# Side-chain swaps in a nanobody against a Yersinia 3'-5' exonuclease

Target, Yersinia 3'-5' exonuclease: MNNLMIDIETLSQQQNAAIATIAAAFFDPTSGEVGAKFYARLDWEEDIKKGGHFSPNTIKWWLRQSSEARAEIVTDNNEHTCVALTDFYDFIIKHKPENFPLYVWAKSPSFDLAIIREAFVRYSISTAVVWKYWDERDVRTVEAIGKMLGILPRAKAKPTHHAMNDVHDQILAVSSVITRINSEFNLPPFGYEEETK

Starting nanobody (numbered sequentially, like the target): QVQLVESGGGLVQAGGSLRLSCAASGFTYGTSTMHWYRQAPGKEREWVAAIQLGSGRTHYADSVKGRFTISRDNAKNTVYLQMNSLKPEDTAVYYCNVRYKDEDGETTQYWGQGTQVTVSS

Structure prediction before any mutation:
Amino acid sequence: MNNLMIDIETLSQQQNAAIATIAAAFFDPTSGEVGAKFYARLDWEEDIKKGGHFSPNTIKWWLRQSSEARAEIVTDNNEHTCVALTDFYDFIIKHKPENFPLYVWAKSPSFDLAIIREAFVRYSISTAVVWKYWDERDVRTVEAIGKMLGILPRAKAKPTHHAMNDVHDQILAVSSVITRINSEFNLPPFGYEEETK
Amino acid sequence: QVQLVESGGGLVQAGGSLRLSCAASGFTYGTSTMHWYRQAPGKEREWVAAIQLGSGRTHYADSVKGRFTISRDNAKNTVYLQMNSLKPEDTAVYYCNVRYKDEDGETTQYWGQGTQVTVSS
Repeated sequence: MNNLMIDIETLSQQQNAAIATIAAAFFDPTSGEVGAKFYARLDWEEDIKKGGHFSPNTIKWWLRQSSEARAEIVTDNNEHTCVALTDFYDFIIKHKPENFPLYVWAKSPSFDLAIIREAFVRYSISTAVVWKYWDERDVRTVEAIGKMLGILPRAKAKPTHHAMNDVHDQILAVSSVITRINSEFNLPPFGYEEETK
Repeated sequence: QVQLVESGGGLVQAGGSLRLSCAASGFTYGTSTMHWYRQAPGKEREWVAAIQLGSGRTHYADSVKGRFTISRDNAKNTVYLQMNSLKPEDTAVYYCNVRYKDEDGETTQYWGQGTQVTVSS
């Protein structure tokens, strides 16, 4: 599998936001099959001390969420951010393809992936080895196409704000659209290319 | 039952060295991370260093980087903190901590009782 879905929860909307949770799963967008999964609750108080951003607007937003959503980010059952980020880096390296590009998906790359890249820099973890910025993929763009084509419902999606549930929902949305398009056009699997000679 | 027992604390002059030990039992080693924290009187507990027991990766707070070294002896189920070039501001109770994931992926923490380190000027 060469596609990775990522979702994070944060304490800010800034690019240097302190990260509360990281969820990720490898998947095949042409079947919706889910592979290896990663979930970590981060000690975001420690991340703030290291330079992660914390905003009052985001805190007010969390205060309005369900008690279940808040419990996932306010817990002693967490990991230090430097450890969790290196675990996440190692998870990606262990499961990424050897001979194909890794495509990384988020809803949106300009939020989730940008914040992760800044966190890797903050903790001296190389992002150049993990994925290239042109291999980033946007769930929102695929969802918009799916709604236009009548493949996805036009109704608002239910937000859960549990990162692993959101990863699963995003995989279903993306794979539903891609599977339908491939069926209509008899196309080869999306996001998979043989190395050219 | 998870058990963590710190030892090796004491009184030392500035510029000196100490080696702390944390003897650990009761958890799965390969998915665990051992940490050292410290707490000075009237201050919040501060993270110092970590070692991922599976991979051997180490991490340090900026305040101790280059002076402290975390290591492990898997045969003895023991984690060490070698503290060199000690400063009076390193005076604290040092705590061992383990974080481990169970088979369901849930993280659990456990704390030792702590060992006193006093650095005199």

All structures and binding effects here were computed, and none was tested experimentally.

## K101R

In the starting nanobody, the first incumbent, CDR3 residue K101 hydrogen-bonded to the backbone of target Y39. The swap was predicted to improve affinity, and the mutant became the incumbent. In a shifted pose, R101 kept that bond, lay against target F38 and formed salt bridges with target E79 and D87. Arginine's broad guanidinium group probably suited these acids better than lysine's amine.

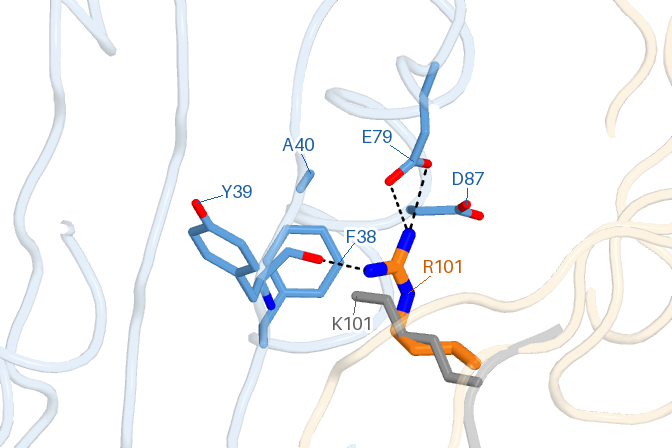
K101R near target F38, Y39, E79 and D87, with the old binder overlaid on the new pose (old side chain gray, new orange, target blue). Only one of the repeated predictions is pictured each time, with dashes for its possible hydrogen bonds; the text goes by what most predictions agree on, which may be fewer bonds.

## S32T/T33S/Q52N

In CDR1, S32 had no lasting contact and T33 grazed target V83 and D87; CDR2's Q52 hydrogen-bonded to target T86 and D87. In the model, this mutant performed on par with the incumbent, which stayed. Neither new CDR1 residue engaged the target, while N52 retained the D87 bond, perhaps all that was needed there.

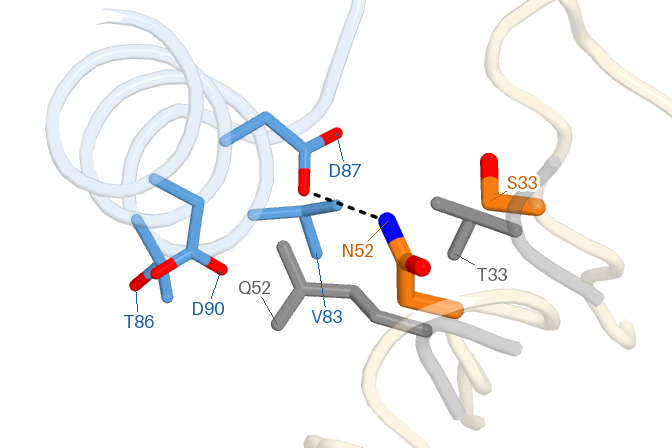
Q52N and T33S beside target V83, T86, D87 and D90.

## G54M

G54 in CDR2 made no stable contact. One would expect this mutant to bind about as tightly as the incumbent, and it was set aside. Methionine likewise found no partner, which likely explained the tie.

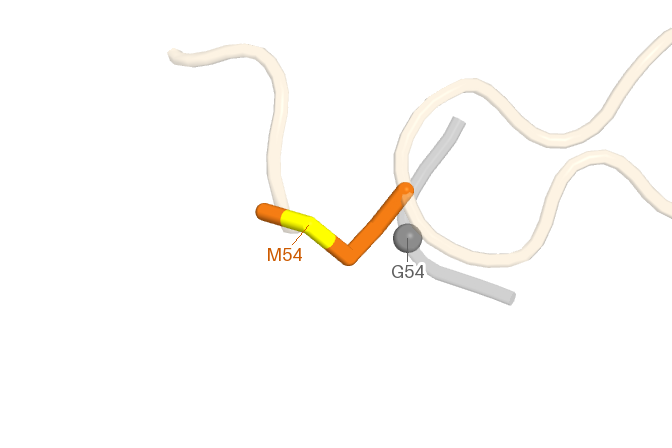
G54M, with no target residue close enough to draw.

## R57H/R101K/Q109R

CDR2's R57 touched target T86 and Y89 and paired with D90. In CDR3, R101 bridged target E79 and D87, and Q109 hydrogen-bonded to target N77. Predicted binding went down, and the mutant was dropped. The pose moved, H57 held target D90 by only a hydrogen bond, and K101 disengaged. R109's new links to target D43 and N78 apparently could not offset the combined losses.

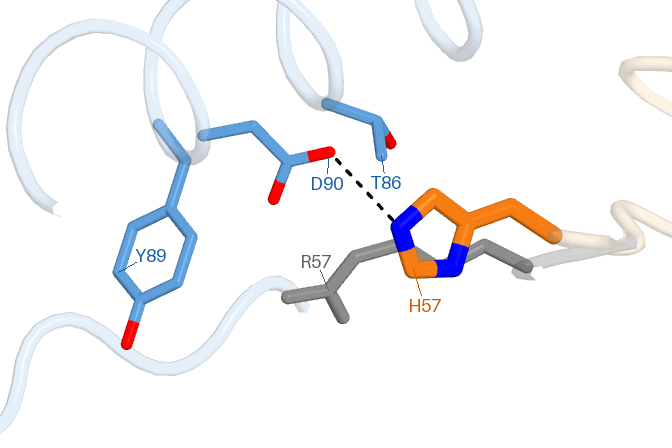
R57H with target T86, Y89 and D90.

## Q52N

Binder Q52 hydrogen-bonded to target T86 and D87. Alone, this swap left predicted affinity essentially unchanged and was not kept. The shorter amide still reached D87, suggesting either length could serve. That target acid gained a bond from binder T33 but lost its bridge to binder R101.

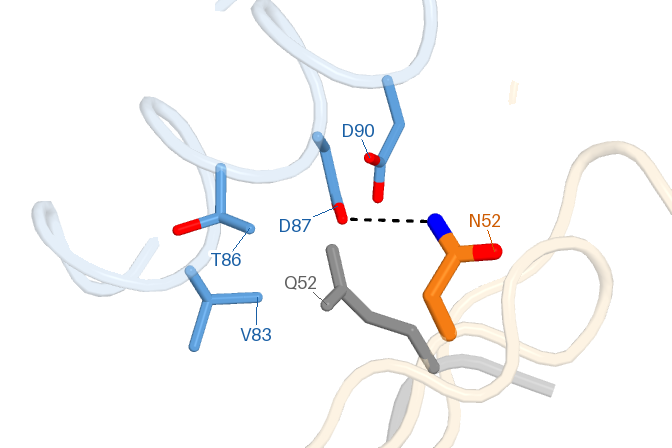
Q52N beside target V83, T86, D87 and D90.

## T33S/G54L/E103D/E106Y

Binder T33 brushed target V83 and D87, and G54 was free. In CDR3, E103 skimmed target K37, while E106 rested on target Y39 and paired with R41. The modelled mutant matched the incumbent without replacing it. S33, L54 and D103 made little or no contact. Y106 lost the salt bridge but still lay against target Y39, so the charge seemed dispensable.

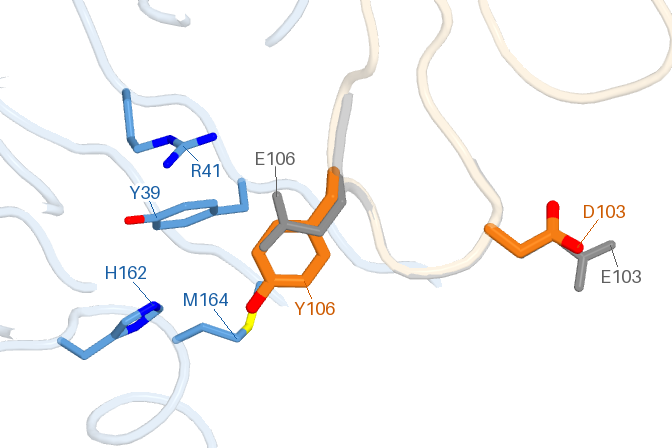
E106Y and E103D with target Y39, R41, H162 and M164.

## S32T/T33S/T107S

Binder S32 was unengaged, T33 grazed target V83 and D87, and CDR3's T107 lightly touched target Y39, N77 and E79. This mutant was expected to bind more tightly and became the incumbent. S107 hydrogen-bonded to target E79 and, through its own backbone, to target N77, while T32 and S33 added little directly. Losing a methyl group may have let residue 107 settle closer, although that swap was never isolated.

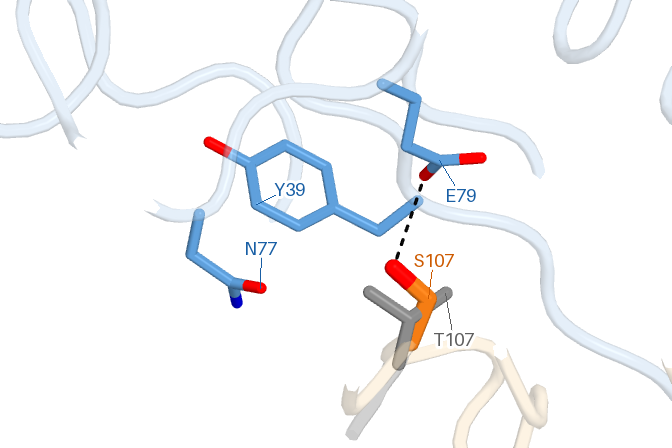
T107S with target Y39, N77 and E79.

## H35F/Q52S/E106D/S107Q

CDR1's H35 contacted target V83, and binder Q52 met target V83, T86 and D87. Binder E106 held target Y39 and R41, while S107 bonded to target N77 and E79. Computed binding fell sharply, so the incumbent stayed. F35 added contact with target H80, but S52 retained only D87, D106 disengaged and Q107 lost its hydrogen bonds. Mismatched side-chain lengths plausibly contributed, though no single swap could be blamed.

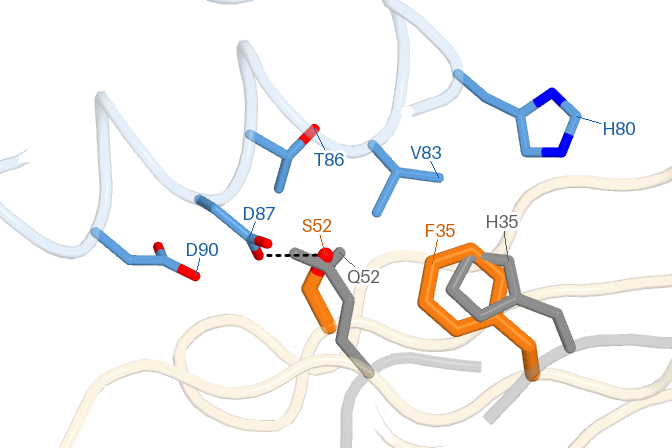
Q52S and H35F with target H80, V83, T86, D87 and D90.

## G30S/G54M/E106Y

G30 in CDR1 and G54 lacked partners; binder E106 contacted target Y39 and R41. These swaps made no appreciable difference to predicted affinity and were not retained. S30 and M54 stayed unengaged, and Y106's contact with target Y39 again appeared to suffice without the salt bridge.

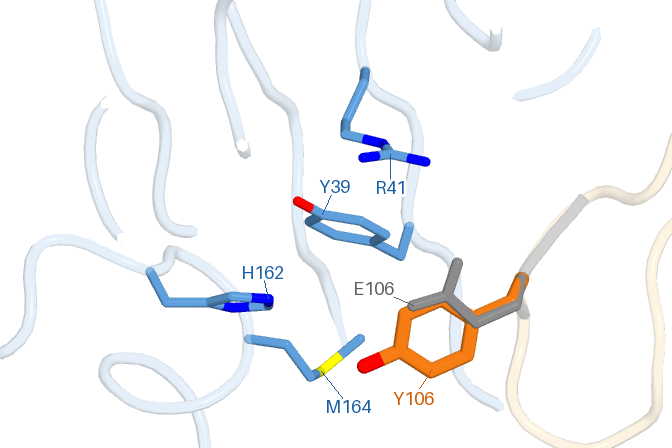
E106Y with target Y39, R41, H162 and M164.

## G30S/Q52N/E106Y/T108S

G30 and CDR3's T108 had no persistent contacts. Binder Q52 met target V83, T86 and D87, and E106 met target Y39 and R41. The mutant performed about as well in the model as the incumbent, which remained. N52 kept only target D87, Y106 touched target Y39 and M164, and S108 brushed target N77. Small gains and losses may have cancelled.

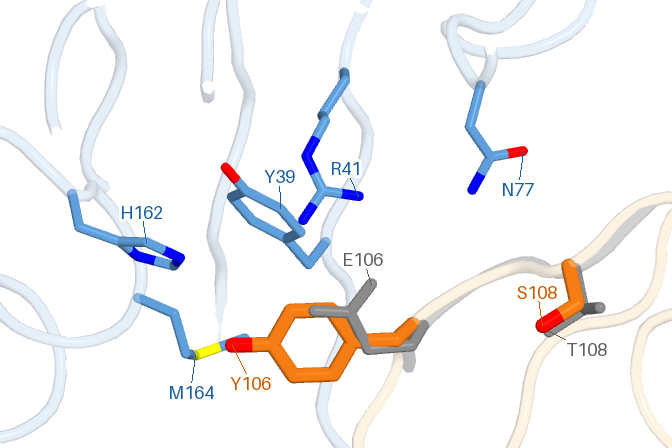
E106Y and T108S with target Y39, R41, N77, H162 and M164.

## T31I/Q52N/L53V/G54M

T31 in CDR1 and L53 and G54 in CDR2 were unengaged, while Q52 contacted target V83, T86 and D87. Tighter binding was predicted, making this mutant the incumbent. M54 now lay against target D90, I93 and K94, and N52 bonded to target D87 and the V83 backbone. Binder S55 gained bonds to target D90 as R57 lost its bridge there, and framework Y37 bonded to target H80. Since Q52N and G54M had each been neutral alone, the combination may have reseated CDR2, although I31 and V53 made no contacts themselves.

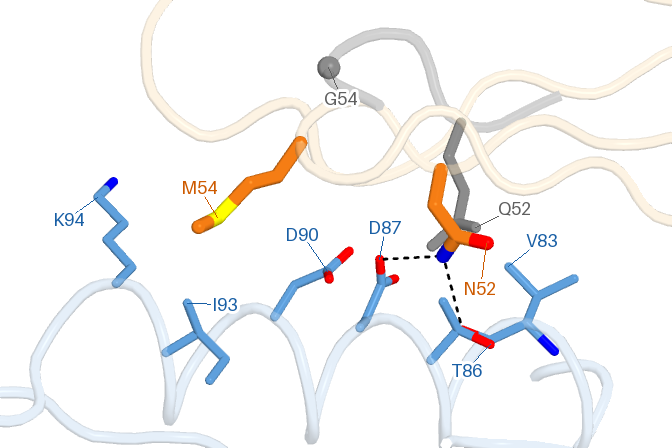
Q52N and G54M with target V83, T86, D87, D90, I93 and K94.

## S33Y/N52G/D104N

Binder S33 grazed target V83 and D87, N52 bonded to both, and CDR3's D104 paired with target K37. Predicted binding dropped steeply, and the mutant was discarded. Y33 pressed against target V83 and D87, but G52 lost all contact, neutral N104 lost the salt bridge and M54 left target D90 and K94. Added bulk seemingly could not replace the polar links.

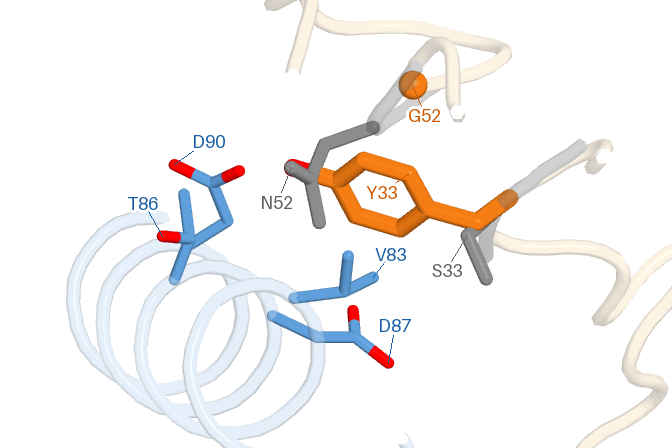
S33Y and N52G with target V83, T86, D87 and D90.

## M54D/S55N/R99T

Binder M54 covered target D90, I93 and K94, and S55 bonded to D90. CDR3's R99 engaged target N77, N78 and E79. The swaps greatly weakened predicted affinity and were not kept. D54 paired with target K94 and N55 still bonded to target D90, but T99 only skimmed target E79. Losing methionine's nonpolar surface and arginine's reach could both have mattered.

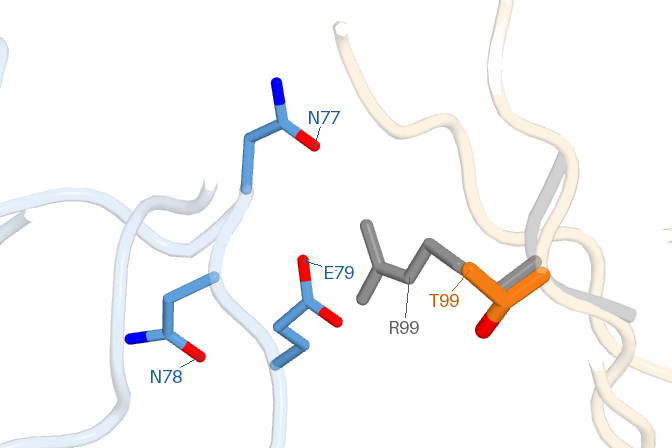
R99T with target N77, N78 and E79.

## S33W

Binder S33 made only glancing contact with target V83 and D87. The modelled mutant performed worse than the incumbent, which stood. W33 lay against target V83 and T86, but hydrogen bonds vanished from binder T32 to target D87, binder Y37 to target H80, and binder N52 to the target V83 backbone. The large ring probably displaced its neighbors.

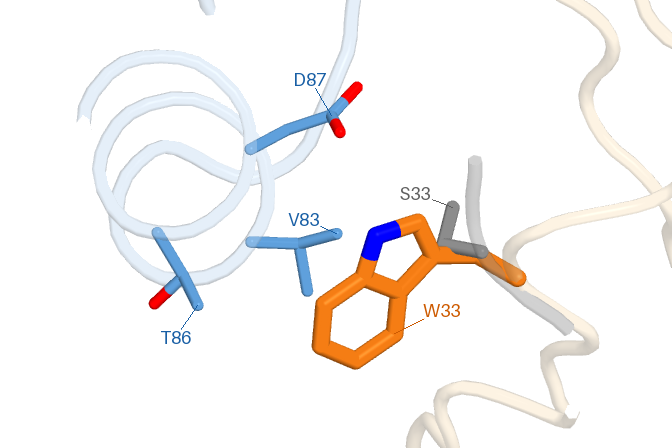
S33W with target V83, T86 and D87.

## R101N/D104L/G105S

Binder R101 engaged target F38, Y39, E79 and D87, D104 paired with target K37, and G105 bonded backbone-to-backbone with target Y39. Much weaker binding was expected, so the incumbent remained. N101 and L104 disengaged, and S105 merely brushed target N77. Removing both charges along with the flexible glycine likely undid CDR3's hold on the target strand.

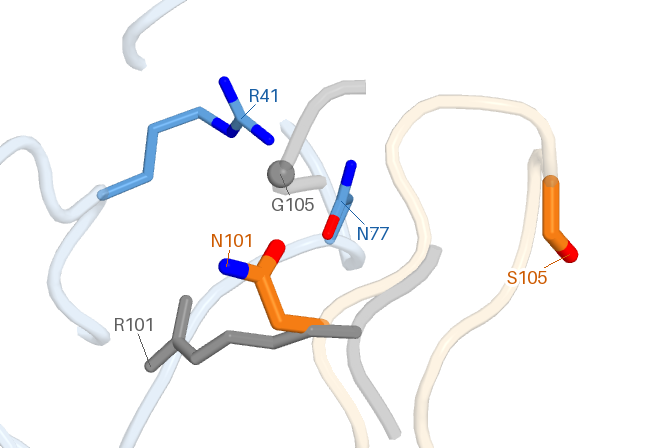
R101N and G105S near target R41 and N77, with the old binder overlaid on the new pose.

## Final design

The best design carried T31I/S32T/T33S/Q52N/L53V/G54M/R101R's parent swap K101R/T107S and was predicted to bind far better than the start.

Final sequence: QVQLVESGGGLVQAGGSLRLSCAASGFTYGITSMHWYRQAPGKEREWVAAINVMSGRTHYADSVKGRFTISRDNAKNTVYLQMNSLKPEDTAVYYCNVRYRDEDGESTQYWGQGTQVTVSS

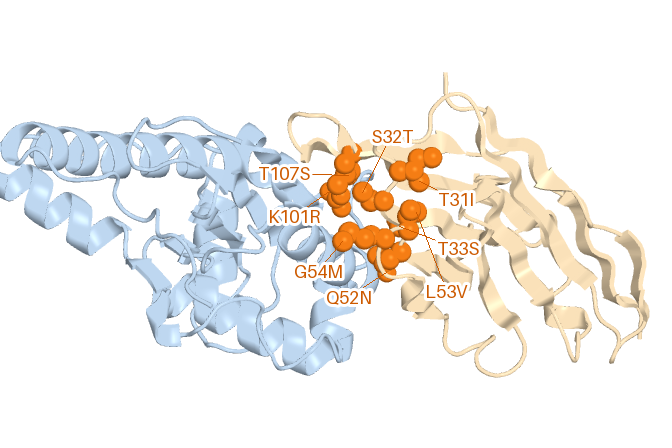
The final complex, with the target pale blue, the binder pale orange and changed side chains as orange spheres.

## What the target wanted

In CDR3, the predictions favored arginine at 101 for target E79 and D87, with the clearest single-swap support. They also favored retaining R99 and a small S107 against the target's N77–E79 loop, an acidic D104 opposite target K37, and G105 beside the target Y39 backbone. Binder position 106 accepted glutamate or tyrosine.

Along the target helix spanning C82 to K94, the predictions favored an amide at binder 52 for target D87, a serine at 55 for target D90 and, given suitable neighbors, methionine at 54 over target I93. They disfavored bulky aromatics at binder 33, and combinations that stripped charge or reach from binder 99, 101 or 104.